# Shaping a helical minibinder against a Mucispirillum methyltransferase

A phenylalanine sits on a helix near the C-terminus of the methylated-DNA--[protein]-cysteine S-methyltransferase from Mucispirillum. With the isoleucines of a nearby loop, its ring forms a nonpolar patch bordered by charged and polar side chains. A 64-residue minibinder of three helices is modelled against this site. All structures and outcomes here come from computation, and none from measurement.

Target sequence: MKLYYYTYKTIIGNLNITSDNFYIRYISFGKYHQYNNMFKETEIINNAFMQIDEYLNGRRKIFSINIKYEGTLFQQKVWKALLNIPYGSIISYKELAEKVFSPKAYRAAGSACGQNPLPVIIPCHRVIHSNGSISGYAFGKEIKTFLLNLEKNSHI

Starting binder: PSRTARQFGAYLRKVAKSGDLEEMETVLALLKRFVEESDDEEDRRIVRRYIKILKRVIRREKRQ

Predicted structure:
Amino acid sequence: MKLYYYTYKTIIGNLNITSDNFYIRYISFGKYHQYNNMFKETEIINNAFMQIDEYLNGRRKIFSINIKYEGTLFQQKVWKALLNIPYGSIISYKELAEKVFSPKAYRAAGSACGQNPLPVIIPCHRVIHSNGSISGYAFGKEIKTFLLNLEKNSHI
Amino acid sequence: PSRTARQFGAYLRKVAKSGDLEEMETVLALLKRFVEESDDEEDRRIVRRYIKILKRVIRREKRQ
């Protein structure tokens, strides 16, 4: 399968967007390391970036991006549940585990959040600890805090 | 300045106006990350200036 990627400078750091011919597949931060993928700003990558940029500037709350992700059955359940968390809303890891019918598996649900292939689009940043603390964001605590503040302050 | 540097300028003004220390510290961390990741000397110079400004605002806010 042929994959394309392009890197954008953003206020949340260098953002790498990876696609196939039809779907956005991966979002990653910082230095890009997948040597087999072709560096090319395809139309679907550019469209995804334009929407992410609108979101980062407070002008977009909902994405209309064709995504495709692969993972274990449990991971896919968690990522699907994350997609249902509305803009500006938060839930706990315990609540997330309950939503995927594994109430004792909150550590595993947290691990699945950290393995999220499409951060920002799949809103793993909207999940926090029951005590309200923000920790364990695999993509950077400052990015998670920024996204939460952006969504809280949407009418500024 | 680059598009991202202008966006940081606008966001710096917004968080300084709000007075929210958590937001200011978050933006400071993102500014530092940008300097680390950028290969553009003009952008780095501009954003280092933003870092200095924001550090002063944070210090002033903490004294209140």

The phenylalanine is the target's F146, and the binder meets it with Y11, T26 and L30. On the binder's first helix, T4 and F8 rest against target I11, while R3 and Q7 engage target D53. The second helix runs from target N153, past E142, to N14, and the binder's D39, in the following loop, pairs with target K9.

Each design applies its swaps to the parent, meaning the best binder so far. Swaps always refer to binder residues.

## K14F, T26R and E37N

With K14F, T26R and E37N, computed binding goes down sharply. In the parent, T26 nestles among the target's E142, T145 and F146, E37 hydrogen-bonds to the backbone of target N14, and K14 has no lasting partner. The new design has no reliable placement, so its contacts cannot be read. Arginine may be too long for the threonine's seat, and asparagine too short to replace the glutamate.

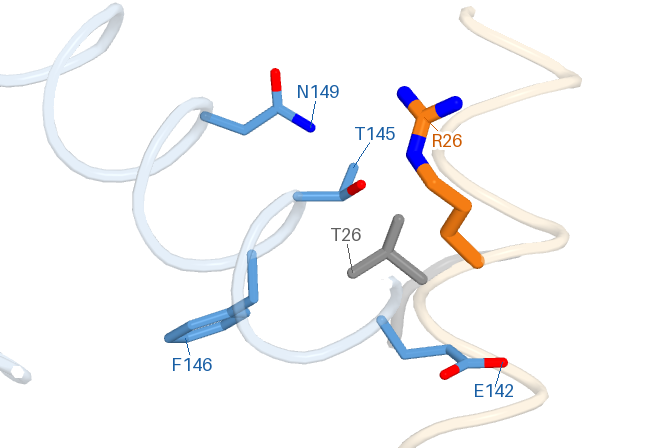
T26R is shown with the old side chain in gray, the new one in orange, and target E142, T145, F146 and N149 in blue. Throughout, dashed lines are the polar contacts of just the one model drawn; the discussion ignores those that don't recur across predictions.

## A29Q, L30F and D43T

The predicted effect of A29Q, L30F and D43T is strongly negative. The parent's A29 and L30 both lie against target E142, with L30 also meeting F146, while D43 on the third helix makes no steady contact. No convincing complex emerges after the swaps. Enlarging adjacent side chains on the contact face plausibly holds the second helix away from the target.

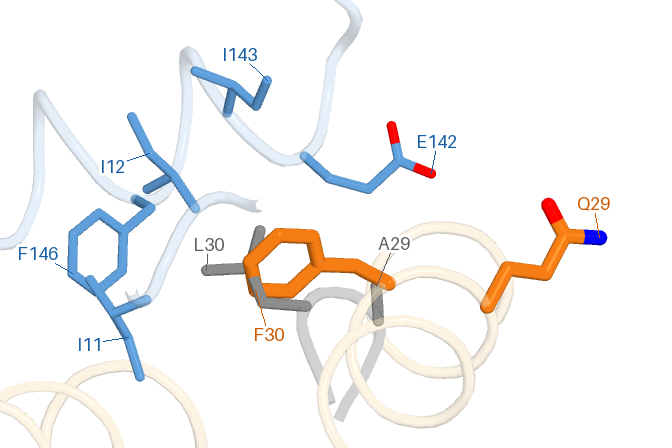
L30F and A29Q appear beside target I11, I12, E142, I143 and F146.

## T4V, F8L and Y11L

Together, T4V, F8L and Y11L are predicted to boost binding. All lie on the first helix. Valine gives up the threonine's hydrogen bond to the backbone of target K9 and instead lies along K9, T10 and I11. The binder's L8 keeps the contact with target I11, and its L11 the contact with target F146.

Elsewhere, binder Q7 trades its hydrogen bond to target D53 for contact with I11, and binder L30 trades target E142 for I12. Compact aliphatic side chains may settle better onto the nonpolar patch, although no single swap can take the credit. This design becomes the parent.

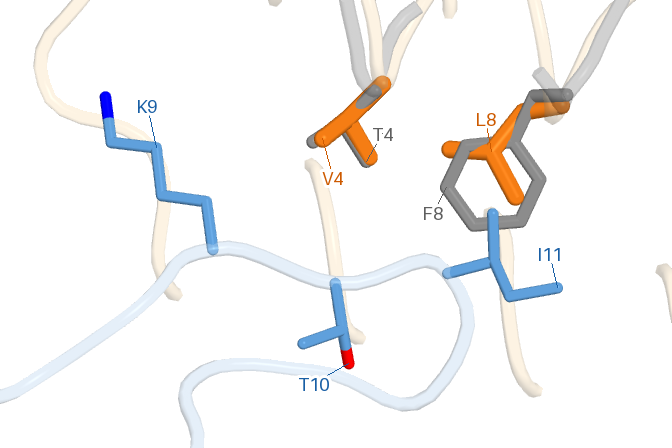
T4V and F8L are drawn with target K9, T10 and I11.

## R3N, V4Y and T26H

Computed binding falls steeply with R3N, V4Y and T26H. The binder's salt bridge from position 3 to target D53 gives way to a hydrogen bond with N57. Its Y4 retains target T10 and I11 but loses K9, and its H26 leaves target F146 to lie among I134, K141, E142 and T145.

The whole binder shifts, and its L11 also comes off F146. New hydrogen bonds form, but they apparently cannot repay the lost salt bridge and nonpolar cover.

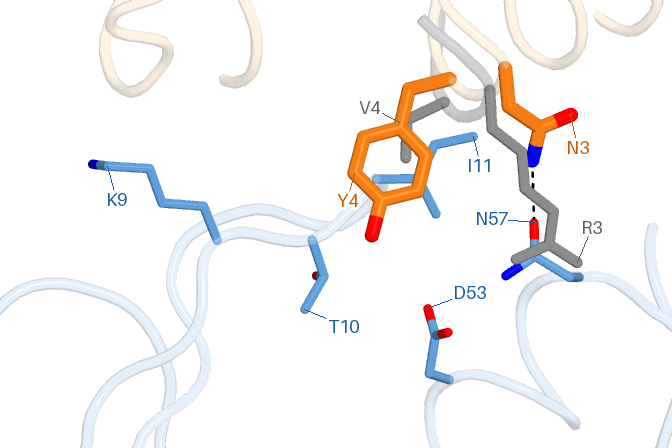
V4Y and R3N are shown near target K9, T10, I11, D53 and N57, with the old binder laid onto the new pose.

## A5V, K14R and I46T

With A5V, K14R and I46T, computed binding goes up. None of these positions, on the first and third helices, holds a steady contact with the target before or after. Binder Q7 gains a contact with target N57, but the interface otherwise leaves the improvement unexplained. These swaps join T4V, F8L and Y11L in the new parent.

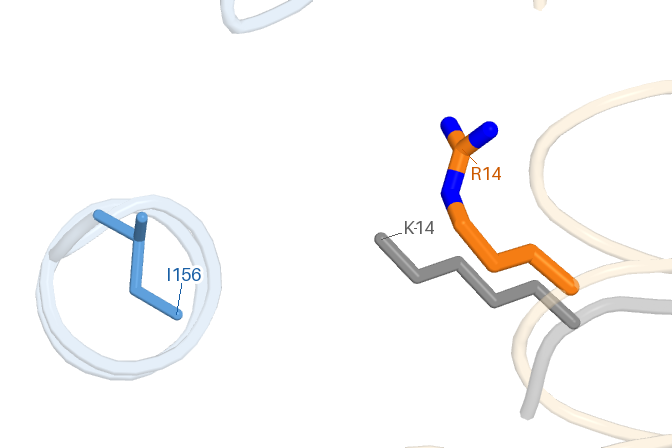
K14R is shown with target I156.

## E23M, E36A and E61V

E23M, E36A and E61V leave computed binding about the same. The parent's E23 touches target N149 and hydrogen-bonds to N153. Methionine keeps N149, loses the hydrogen bond and reaches F146, perhaps an even exchange of polar for nonpolar contact. Binder positions 36 and 61 have no steady partners in either form. The swaps are not carried forward.

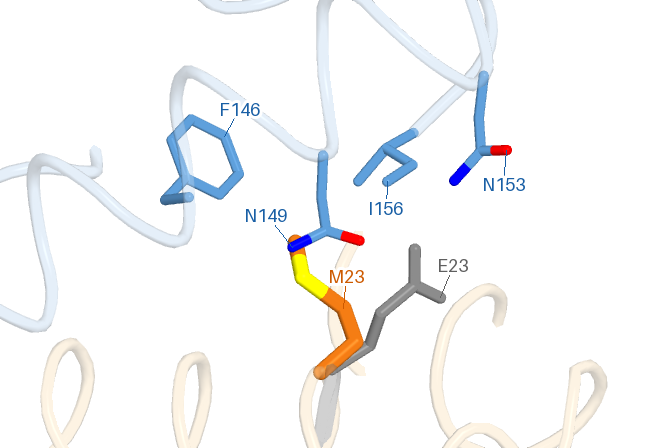
E23M appears with target F146, N149, N153 and I156.

## E22L, E23D and T26D

E22L, E23D and T26D are predicted to diminish binding greatly. Leucine loses the contact that binder E22 makes with target T145, and the shorter D23 hydrogen-bonds to target N149 instead of N153. Binder D26 hydrogen-bonds to T145 but no longer fits against E142 and F146. Aspartate lacks threonine's methyl group and brings a negative charge near the target's E142, and either could be costly.

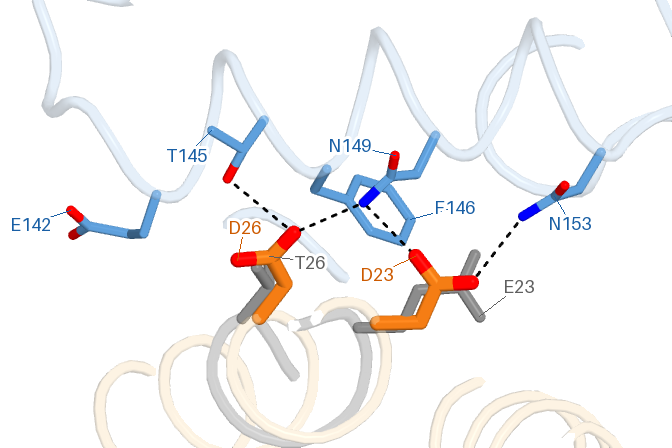
T26D and E23D are drawn beside target E142, T145, F146, N149 and N153.

## L8A, L11V and R33Y

For L8A, L11V and R33Y, the predicted effect is large and negative. The binder's A8 only grazes target I11, though its V11 still meets F146. Tyrosine rests on target E142 but cannot reproduce arginine's salt bridge. Binder R3 also loses target D53, and binder E37 loses target N14. Shrinking the leucines may loosen the fit enough to disturb both edges of the interface.

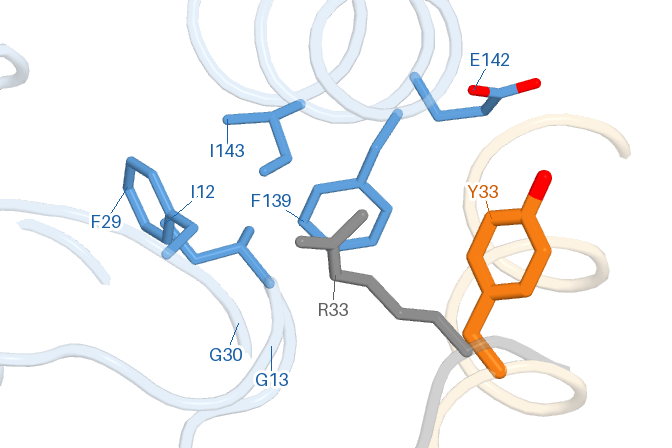
R33Y is shown among target residues including I12, G13, F139 and E142.

## T26Y, R33P and E37D

T26Y, R33P and E37D send computed binding far down. In the parent, these second-helix positions reach the target's F146, E142 and N14, respectively, but the new design cannot be placed with confidence. Each swap carries a plausible cost: tyrosine adds bulk, proline disrupts helical hydrogen bonding and removes a positive charge, and aspartate shortens the reach toward N14.

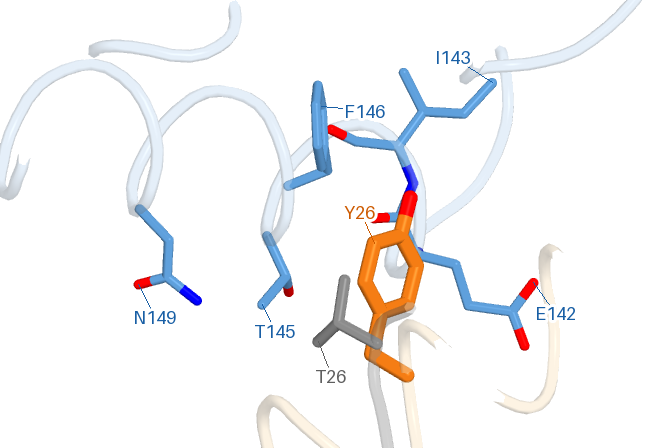
T26Y appears with target E142, I143, T145, F146 and N149.

## E22S, E23L and T26F

The combination of E22S, E23L and T26F is predicted to diminish binding severely. Neither S22 nor F26 of the binder keeps a steady contact, whereas the parent's residues both touch target T145. Binder L23, L11 and R14 now reach I156 at the target's C-terminus, while binder A29 and E37 lose target E142 and N14. The ring seems to displace the second helix instead of filling the threonine's seat.

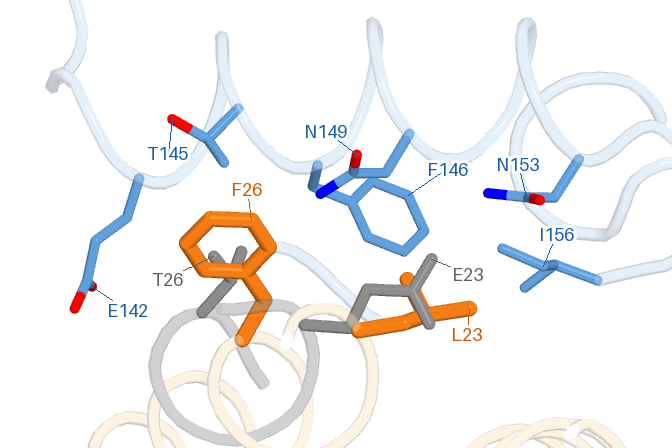
T26F and E23L are drawn with target E142, T145, F146, N149, N153 and I156.

## L8F, E22K and R33H

The predicted effect of L8F, E22K and R33H is roughly neutral. Phenylalanine covers target I11 as leucine does, lysine loses target T145, and histidine gives up the salt bridge to target E142 and merely brushes G13. Unless the swaps offset one another, this suggests that binder position 8 accepts either large nonpolar residue and that the contacts of binder E22 and R33 are dispensable. The parent stays unchanged.

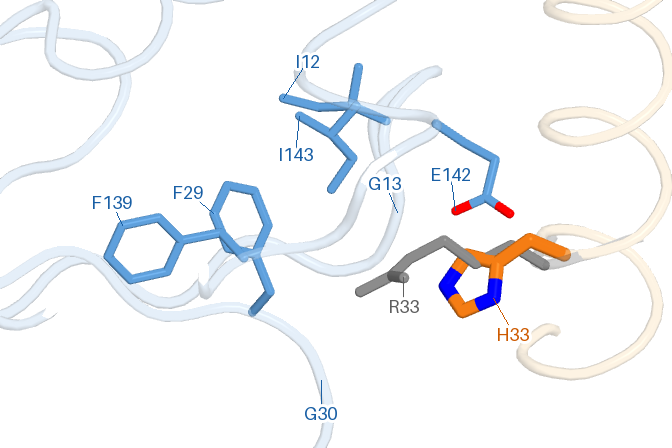
R33H is shown with target residues including G13, F139 and E142.

## V4W, L30F and E37S

Computed binding drops far below the parent's with V4W, L30F and E37S. The parent's V4 lies along target K9, T10 and I11, and its L30 sits between target I12, E142 and F146. No dependable arrangement is found for the new design. Large rings may overfill both places, while serine is probably too short to hold target N14 as glutamate does.

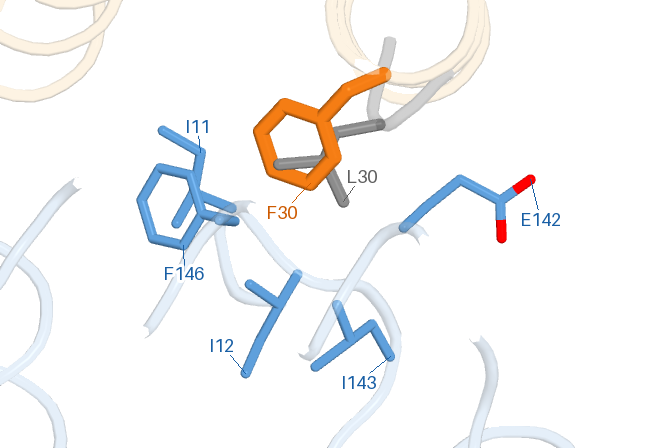
L30F appears among target I11, I12, E142, I143 and F146.

## L11F, A29L and D40S

L11F, A29L and D40S have a strongly negative predicted effect. The binder's F11 still meets target F146 and its L29 still meets E142, while serine loses only a glancing touch on target K9. Nearby, however, binder E22 comes off target T145 and binder L30 off target I12. The larger side chains may act as wedges, keeping their own partners while lifting their neighbours away.

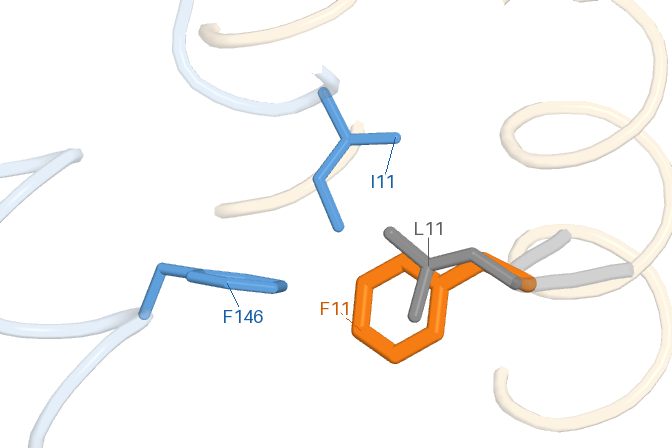
L11F is drawn with target I11 and F146.

## L11F, S38N and D39Y

With L11F, S38N and D39Y, computed binding goes down heavily. The binder's F11 touches target I11 as well as F146, and its N38 lies more firmly against target K9 than serine does. Tyrosine, however, removes the loop's salt bridge to K9 and finds no steady partner. The lost charge pair may matter, but L11F is shared with the preceding design and is also suspect.

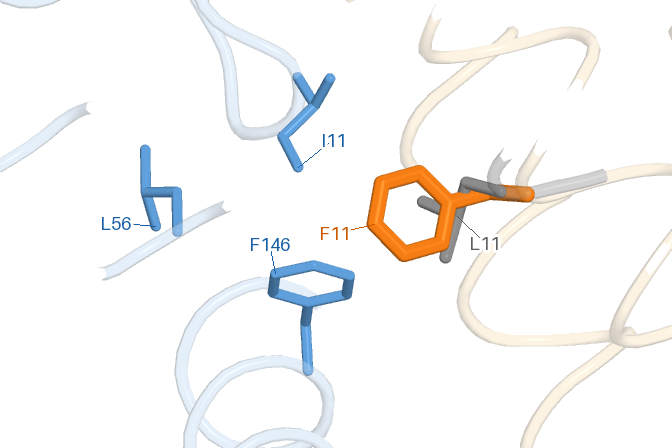
L11F is shown beside target I11, L56 and F146.

## L11W, T26Y and R33H

L11W, T26Y and R33H are predicted to diminish binding by a wide margin. The parent's L11 and T26 both rest on target F146, and the altered binder has no trustworthy placement. Since R33H is tolerated in an earlier design, crowding of F146 by the new tryptophan and tyrosine is the likelier cause.

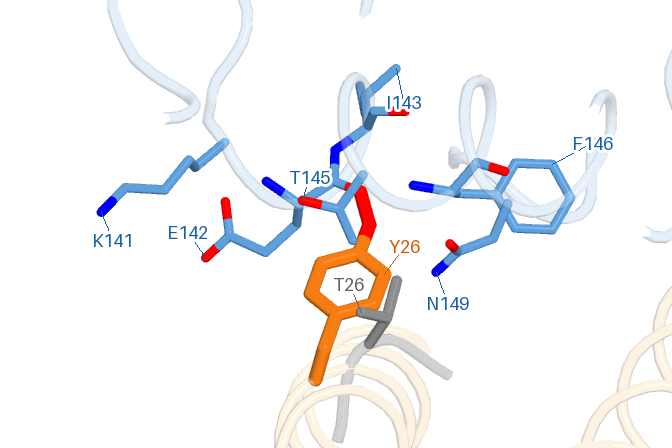
T26Y is drawn with target residues including E142, T145 and F146.

## Q7K, L11V and E22Y

For Q7K, L11V and E22Y, computed binding goes down sharply. Lysine turns the hydrogen bond with target D53 into a salt bridge and keeps N57, but loses I11. Tyrosine preserves the contact with target T145. The binder's V11 only skims target I11 and F146, suggesting that an added charge pair cannot make up for thinner nonpolar contact.

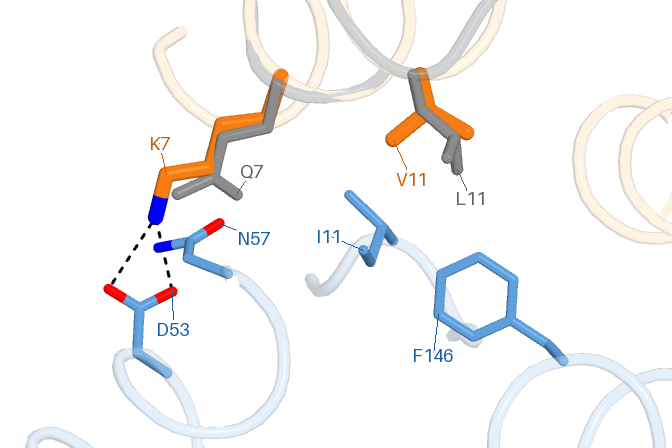
Q7K and L11V appear with target I11, D53, N57 and F146.

## The resulting binder

The best design carries T4V, A5V, F8L, Y11L, K14R and I46T. Its computed binding is far above that of the starting binder, and its interface is predicted with confidence.

Final binder: PSRVVRQLGALLRRVAKSGDLEEMETVLALLKRFVEESDDEEDRRTVRRYIKILKRVIRREKRQ

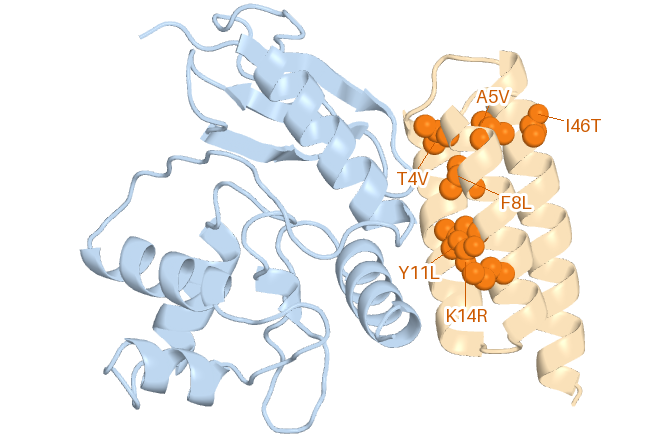
The whole complex is shown with the target in pale blue, the binder in pale orange, and side chains that differ from the start as orange spheres.

## What this target wants

The predictions favor compact side chains over the target's I11, I12 and F146: valine at binder position 4, leucine at 8, 11 and 30, and threonine at 26, with a small alanine at 29 against target E142. Because swaps always come in groups, each preference is an inference. Still, every design that replaces T26, or exchanges L11 for valine or an aromatic residue, fares much worse.

Around this centre, the favored binder pairs R3 and Q7 with target D53, E37 with target N14, and D39 with target K9. Its R33 forms a salt bridge with target E142, although histidine appears tolerable there, as do phenylalanine at 8, lysine at 22 and methionine at 23.

The predictions argue against bulky residues at binder positions 4, 11, 26, 29 and 30, a charge at 26, proline in the second helix, and trimming the side chains at 8, 11 or 37.